# A nanobody against the helical face of a DUF488 protein

An arginine on one of the target's helices reached three consecutive CDR3 residues of the starting nanobody, meeting two aromatic side chains and a glutamate. The target was a DUF488 family protein from a Gammaproteobacteria bacterium. All structures and binding outcomes here were computed, and none was measured.

Target sequence: MPIRCTKHVYAPPEADDGCRIIVMRRYPRGVAKWRAHGFLPELAPTLPLVHWYHEQKNAIEAQWHNADPERFGTEIARFWRVYSRRYLSEMRRQRPLIEWLSALERDFGLTLTLLCACHDHRLCHRSLLADLIAESPARRPRR

Starting nanobody: EVQLVESGGGVVQPGGSLRLSCVASRIRFRYIDMAWYRQTPGNQRDWLATITSDGDTNYADSVKGRFTVSRDNAKNTVYLQMNSLRPEDTALYYCRDDFWEYWGQGTLVTVSS

Numbering runs sequentially along each chain, without an antibody scheme. That arginine was the target's Arg95. Each mutant was made from, and compared with, the best design so far, called the template.

## CDR3 aromatics and the CDR1 loop

The thing to know about Trp100 to Asp is that it was predicted to weaken the interaction. In CDR3, the tryptophan had rested against the target's Arg95, Ile98, Glu99, Leu132, Ser136 and Pro137. The mutant could not be placed reliably, but a short carboxylate would presumably leave much of that surface uncovered.

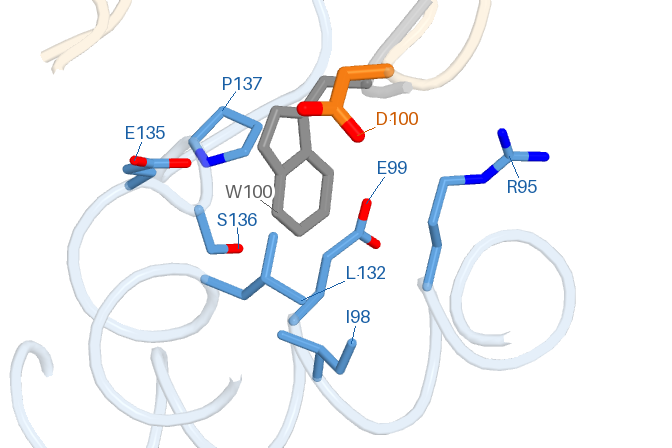
Trp100 to Asp laid onto the earlier pose near the target's Arg95, Ile98 and Leu132, with the old side chain gray, the new one orange and target residues blue. These views use one predicted model apiece and draw its polar contacts as dashes; the discussion ignores those that don't recur across predictions.

With Arg28 to Tyr, in CDR1, predicted binding stayed about level with the template. The arginine had formed a salt bridge with the target's Asp131 and a backbone hydrogen bond to Glu135. Tyrosine hydrogen-bonded to Asp131 instead and reached Leu88 and Leu128, while the binder's Asp33 and Asp54 lost their salt bridges. Gains and losses may have cancelled, and Arg28 stayed.

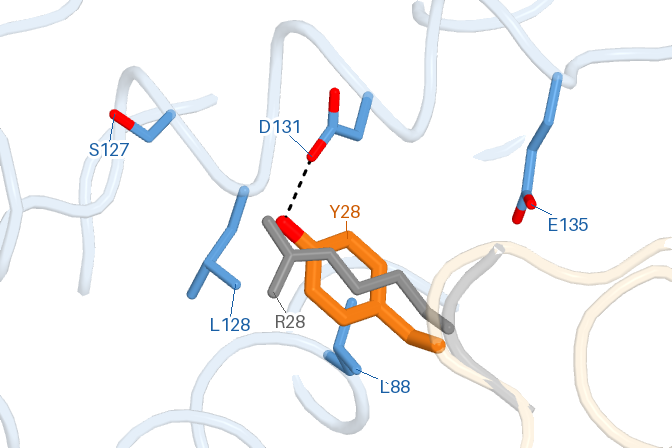
Arg28 to Tyr beside the target's Leu88, Leu128 and Asp131.

Phe99 to Thr likely disfavored complex formation. This CDR3 phenylalanine had lain among the target's Leu88, Met91, Leu132, Arg92 and Arg95, with a backbone hydrogen bond to the last. No dependable arrangement emerged for the mutant. Threonine was probably too short and polar for this largely hydrophobic patch.

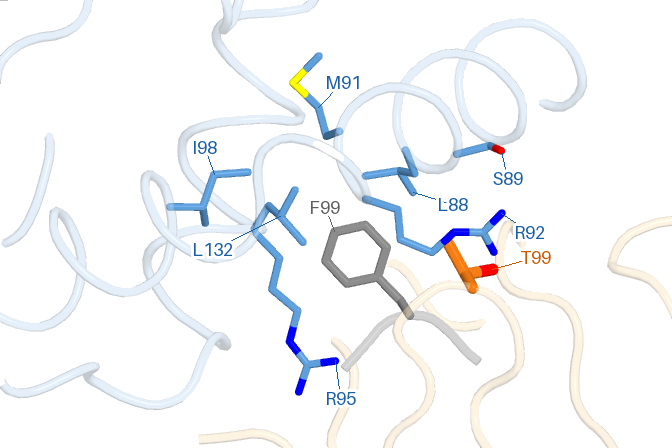
Phe99 to Thr among the target's Leu88, Met91, Arg95 and Leu132.

## The rim around Glu135 and Pro137

The predicted affinity conferred by Arg26 to Met exceeded that of the template. This CDR1 arginine had only grazed the target's Glu135, whereas methionine settled against it. The binder's Ile27 took over the backbone hydrogen bond to Glu135 from Arg28, and both made new contacts, although Asp33 and Asp54 lost their salt bridges. A neutral side chain may have let the loop sit closer. Met26 was carried forward.

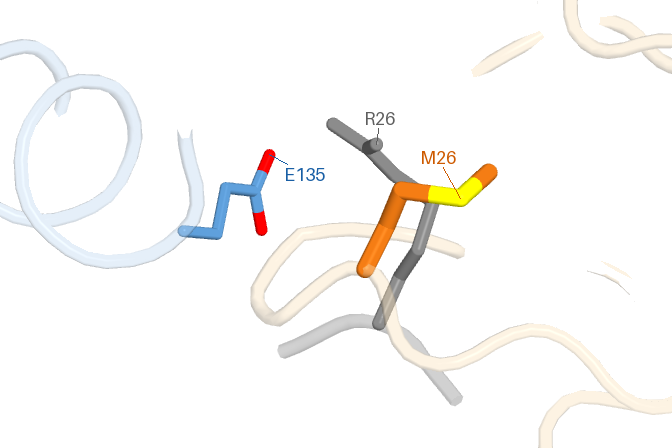
Arg26 to Met next to the target's Glu135.

For Tyr102 to Gln, at the end of CDR3, the predicted call was enhanced binding. Tyrosine had touched the target's Pro137, Arg140 and Pro141, and glutamine kept only Pro137. The contacts did not explain the gain, but Gln102 joined the template.

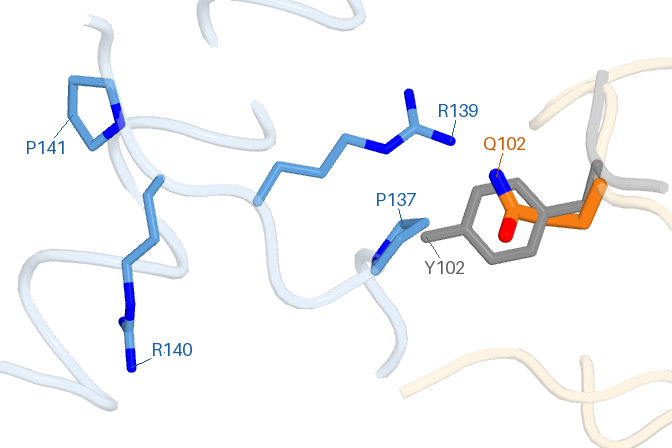
Tyr102 to Gln near the target's Pro137, Arg140 and Pro141.

## The hydrophobic patch and the CDR1 flank

On changing Phe99 to Glu, predicted affinity fell sharply. The ring's contacts with the target's Leu88, Met91 and Leu132 gave way to a complex too uncertain to interpret. Arg92 and Arg95 might seem to invite an acid, but burying a charge among their hydrophobic neighbors was probably too costly.

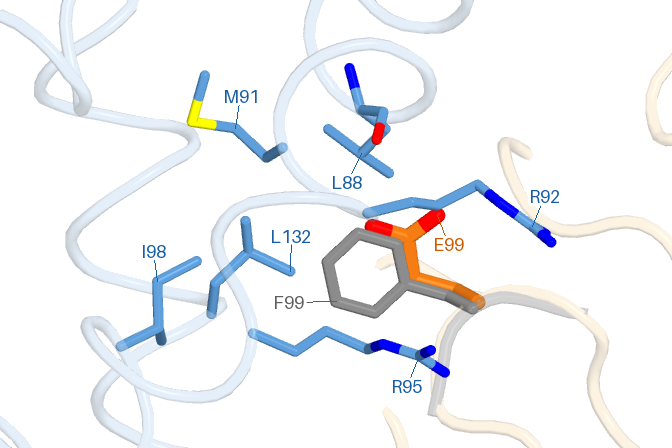
Phe99 to Glu laid onto the earlier pose, among the target's Leu88, Met91, Arg92 and Arg95.

Met26 to Arg, a return to the starting residue, greatly weakened the modelled interaction. Close contact with the target's Glu135 dwindled to a brush, and the binder's Asp54 lost a salt bridge with Arg85, though Ile27 gained contact with Glu135. The direction agreed with the earlier replacement here: a nearby acid did not guarantee arginine a salt bridge.

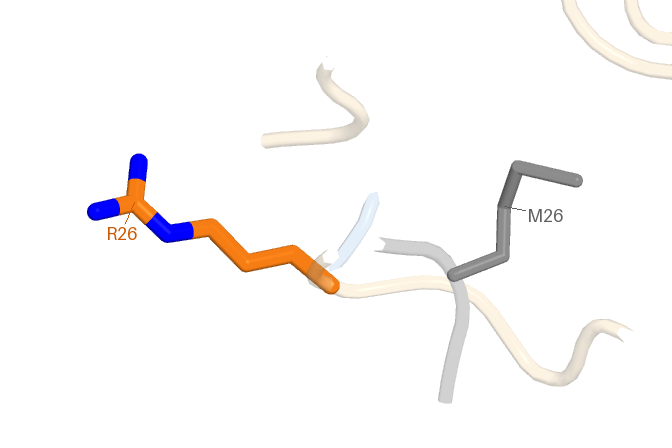
Met26 to Arg, with the old binder laid onto the new pose and no target residue close enough to draw.

Relative to the template, predicted binding deteriorated with Arg30 to Trp. This CDR1 arginine had no consistent partner. Tryptophan reached the target's Arg81, but the binder's Met26 came away from Glu135, suggesting that the bulky ring shifted the loop.

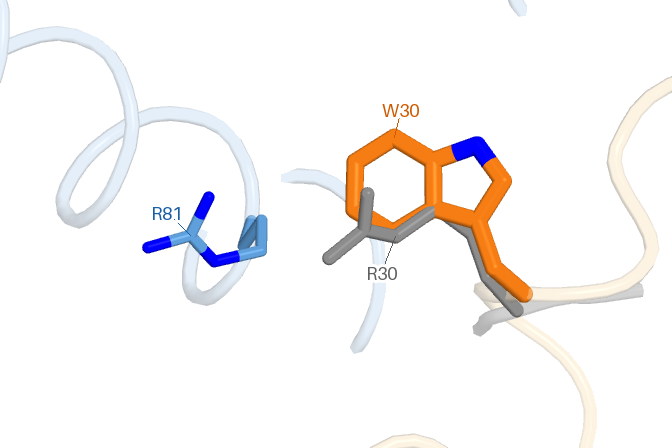
Arg30 to Trp beside the target's Arg81.

## CDR3 against Arg95

Glu101 to Phe likely disfavored complex formation, and by a wide margin. The glutamate had formed a salt bridge with the target's Arg95. Phenylalanine still lay against that arginine, so the loss of charge pairing was the probable cause.

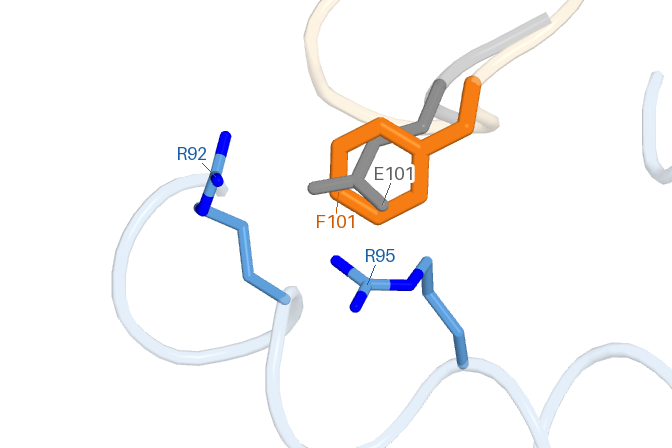
Glu101 to Phe near the target's Arg92 and Arg95.

The computed affinity with Phe99 to Tyr trailed that of the template. Tyrosine kept most of the ring's contacts and hydrogen-bonded to the backbone of the target's Leu88, but lost Met91. Elsewhere, the binder's Met26 and Ile32 lost contacts while its Glu1 gained a salt bridge. Accommodating the hydroxyl may have cost more than its hydrogen bond returned.

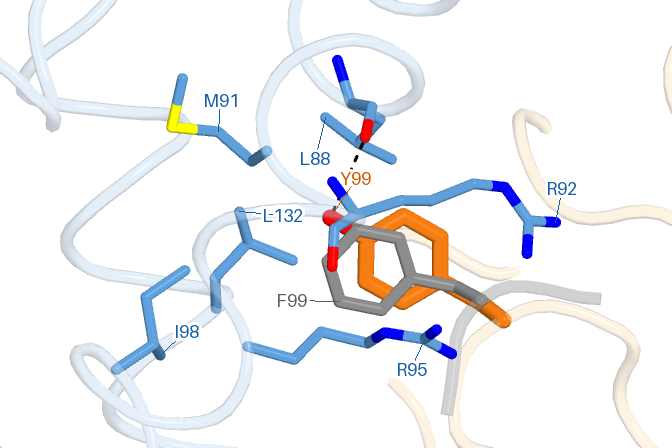
Phe99 to Tyr among the target's Leu88, Met91 and Leu132.

For Phe99 to Met, the prediction was essentially no effect on binding. Methionine preserved contact with the target's Leu88, Met91, Arg92 and Leu132, and kept the backbone hydrogen bond to Arg95 without lying against that residue. The patch apparently needed nonpolar bulk more than aromaticity. The template kept Phe99.

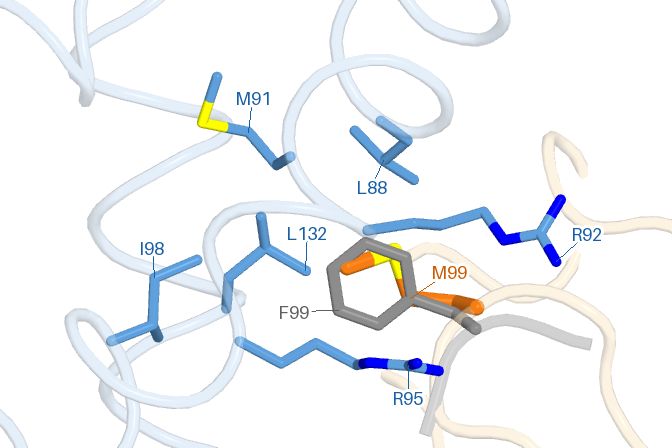
Phe99 to Met among the target's Leu88, Met91, Arg92 and Leu132.

## Contacts along the helices

After Tyr31 to Phe, in CDR1, predicted affinity stayed roughly put. The ring still met the target's Arg81 and Ser84, though no longer Arg85. The hydroxyl seemed to contribute little, and Tyr31 remained.

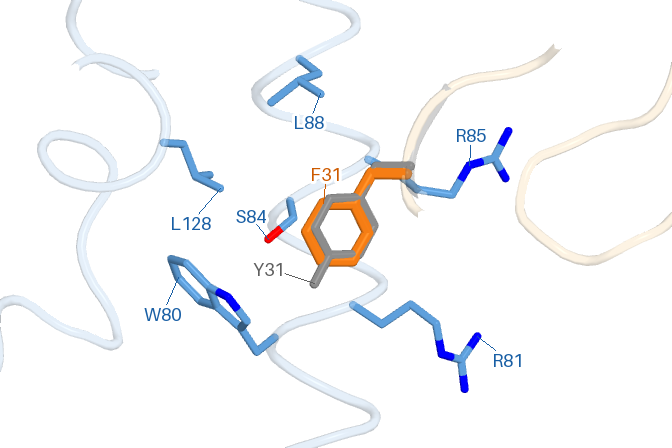
Tyr31 to Phe near the target's Arg81, Ser84 and Arg85.

The thing about Trp100 to His was that it severely weakened the predicted interaction. In this template, tryptophan stretched from the target's Arg95 and Ile98 to Pro137 and hydrogen-bonded to Glu135. The histidine mutant had no trustworthy placement. Like aspartate, it probably offered too little nonpolar surface.

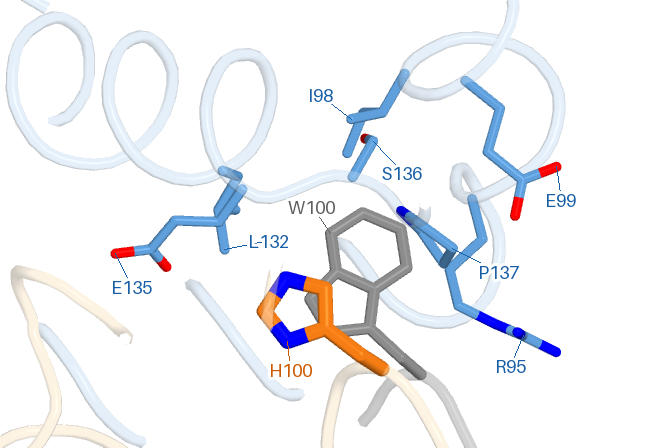
Trp100 to His near the target's Arg95, Ile98, Leu132 and Glu135.

With Ile27 to Leu, modelled binding persisted largely unchanged. Both isomers touched the target's Asp131 and made the backbone hydrogen bond to Glu135, so branching seemed unimportant at this CDR1 position. The binder's Gln102 picked up Pro141, but the replacement was not kept.

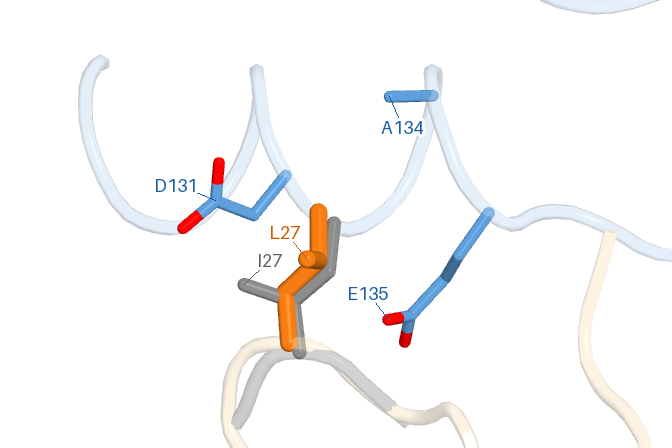
Ile27 to Leu beside the target's Asp131 and Glu135.

Arg28 to Thr likely favored complex formation. Arginine had touched the target's Leu128 and formed a salt bridge with Asp131. Threonine gave those up, nestled against Leu88, Asp131, Leu132 and Glu135, and hydrogen-bonded to Glu135 through both backbone and side chain. At the binder's N-terminus, Glu1 and Val2 lost contacts while Gln3 bonded to the Glu135 backbone. A compact residue may have seated CDR1 more snugly than arginine or tyrosine could. Thr28 was kept.

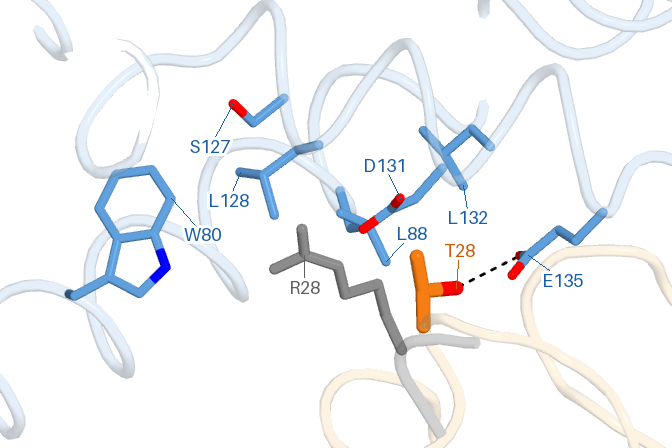
Arg28 to Thr among the target's Leu88, Asp131, Leu132 and Glu135.

## The whole interface

The best design combined Arg26 to Met, Tyr102 to Gln and Arg28 to Thr. It was predicted to bind far better than the start, although its modelled interface was only moderately certain.

Final nanobody: EVQLVESGGGVVQPGGSLRLSCVASMITFRYIDMAWYRQTPGNQRDWLATITSDGDTNYADSVKGRFTVSRDNAKNTVYLQMNSLRPEDTALYYCRDDFWEQWGQGTLVTVSS

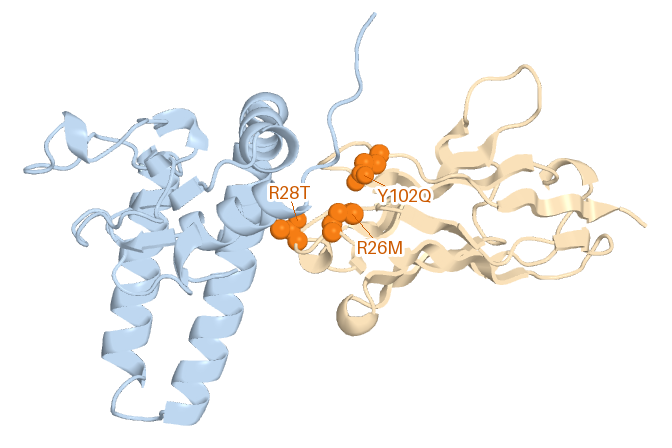
The final complex, with the target pale blue, the binder pale orange and the side chains that differ from the start as orange spheres.

The predictions favored a binder anchored by CDR3. Position 99 needed a large nonpolar side chain, Phe or Met, against the target's Leu88, Met91 and Leu132. Position 100 did best with tryptophan, and position 101 with an acid paired to the target's Arg95. The binder's Asp98 and Asp54 also paired with the target's Arg92 and Arg85, but neither was varied.

Around the target's Asp131 and Glu135, the predictions preferred neutral CDR1 residues to arginines: methionine at 26 and threonine at 28. Ile or Leu served at 27, Tyr or Phe at 31, and glutamine outdid tyrosine at 102. The changes they argued against were polar or charged groups at 99, smaller polar residues at 100, removal of the acid at 101 and tryptophan at 30.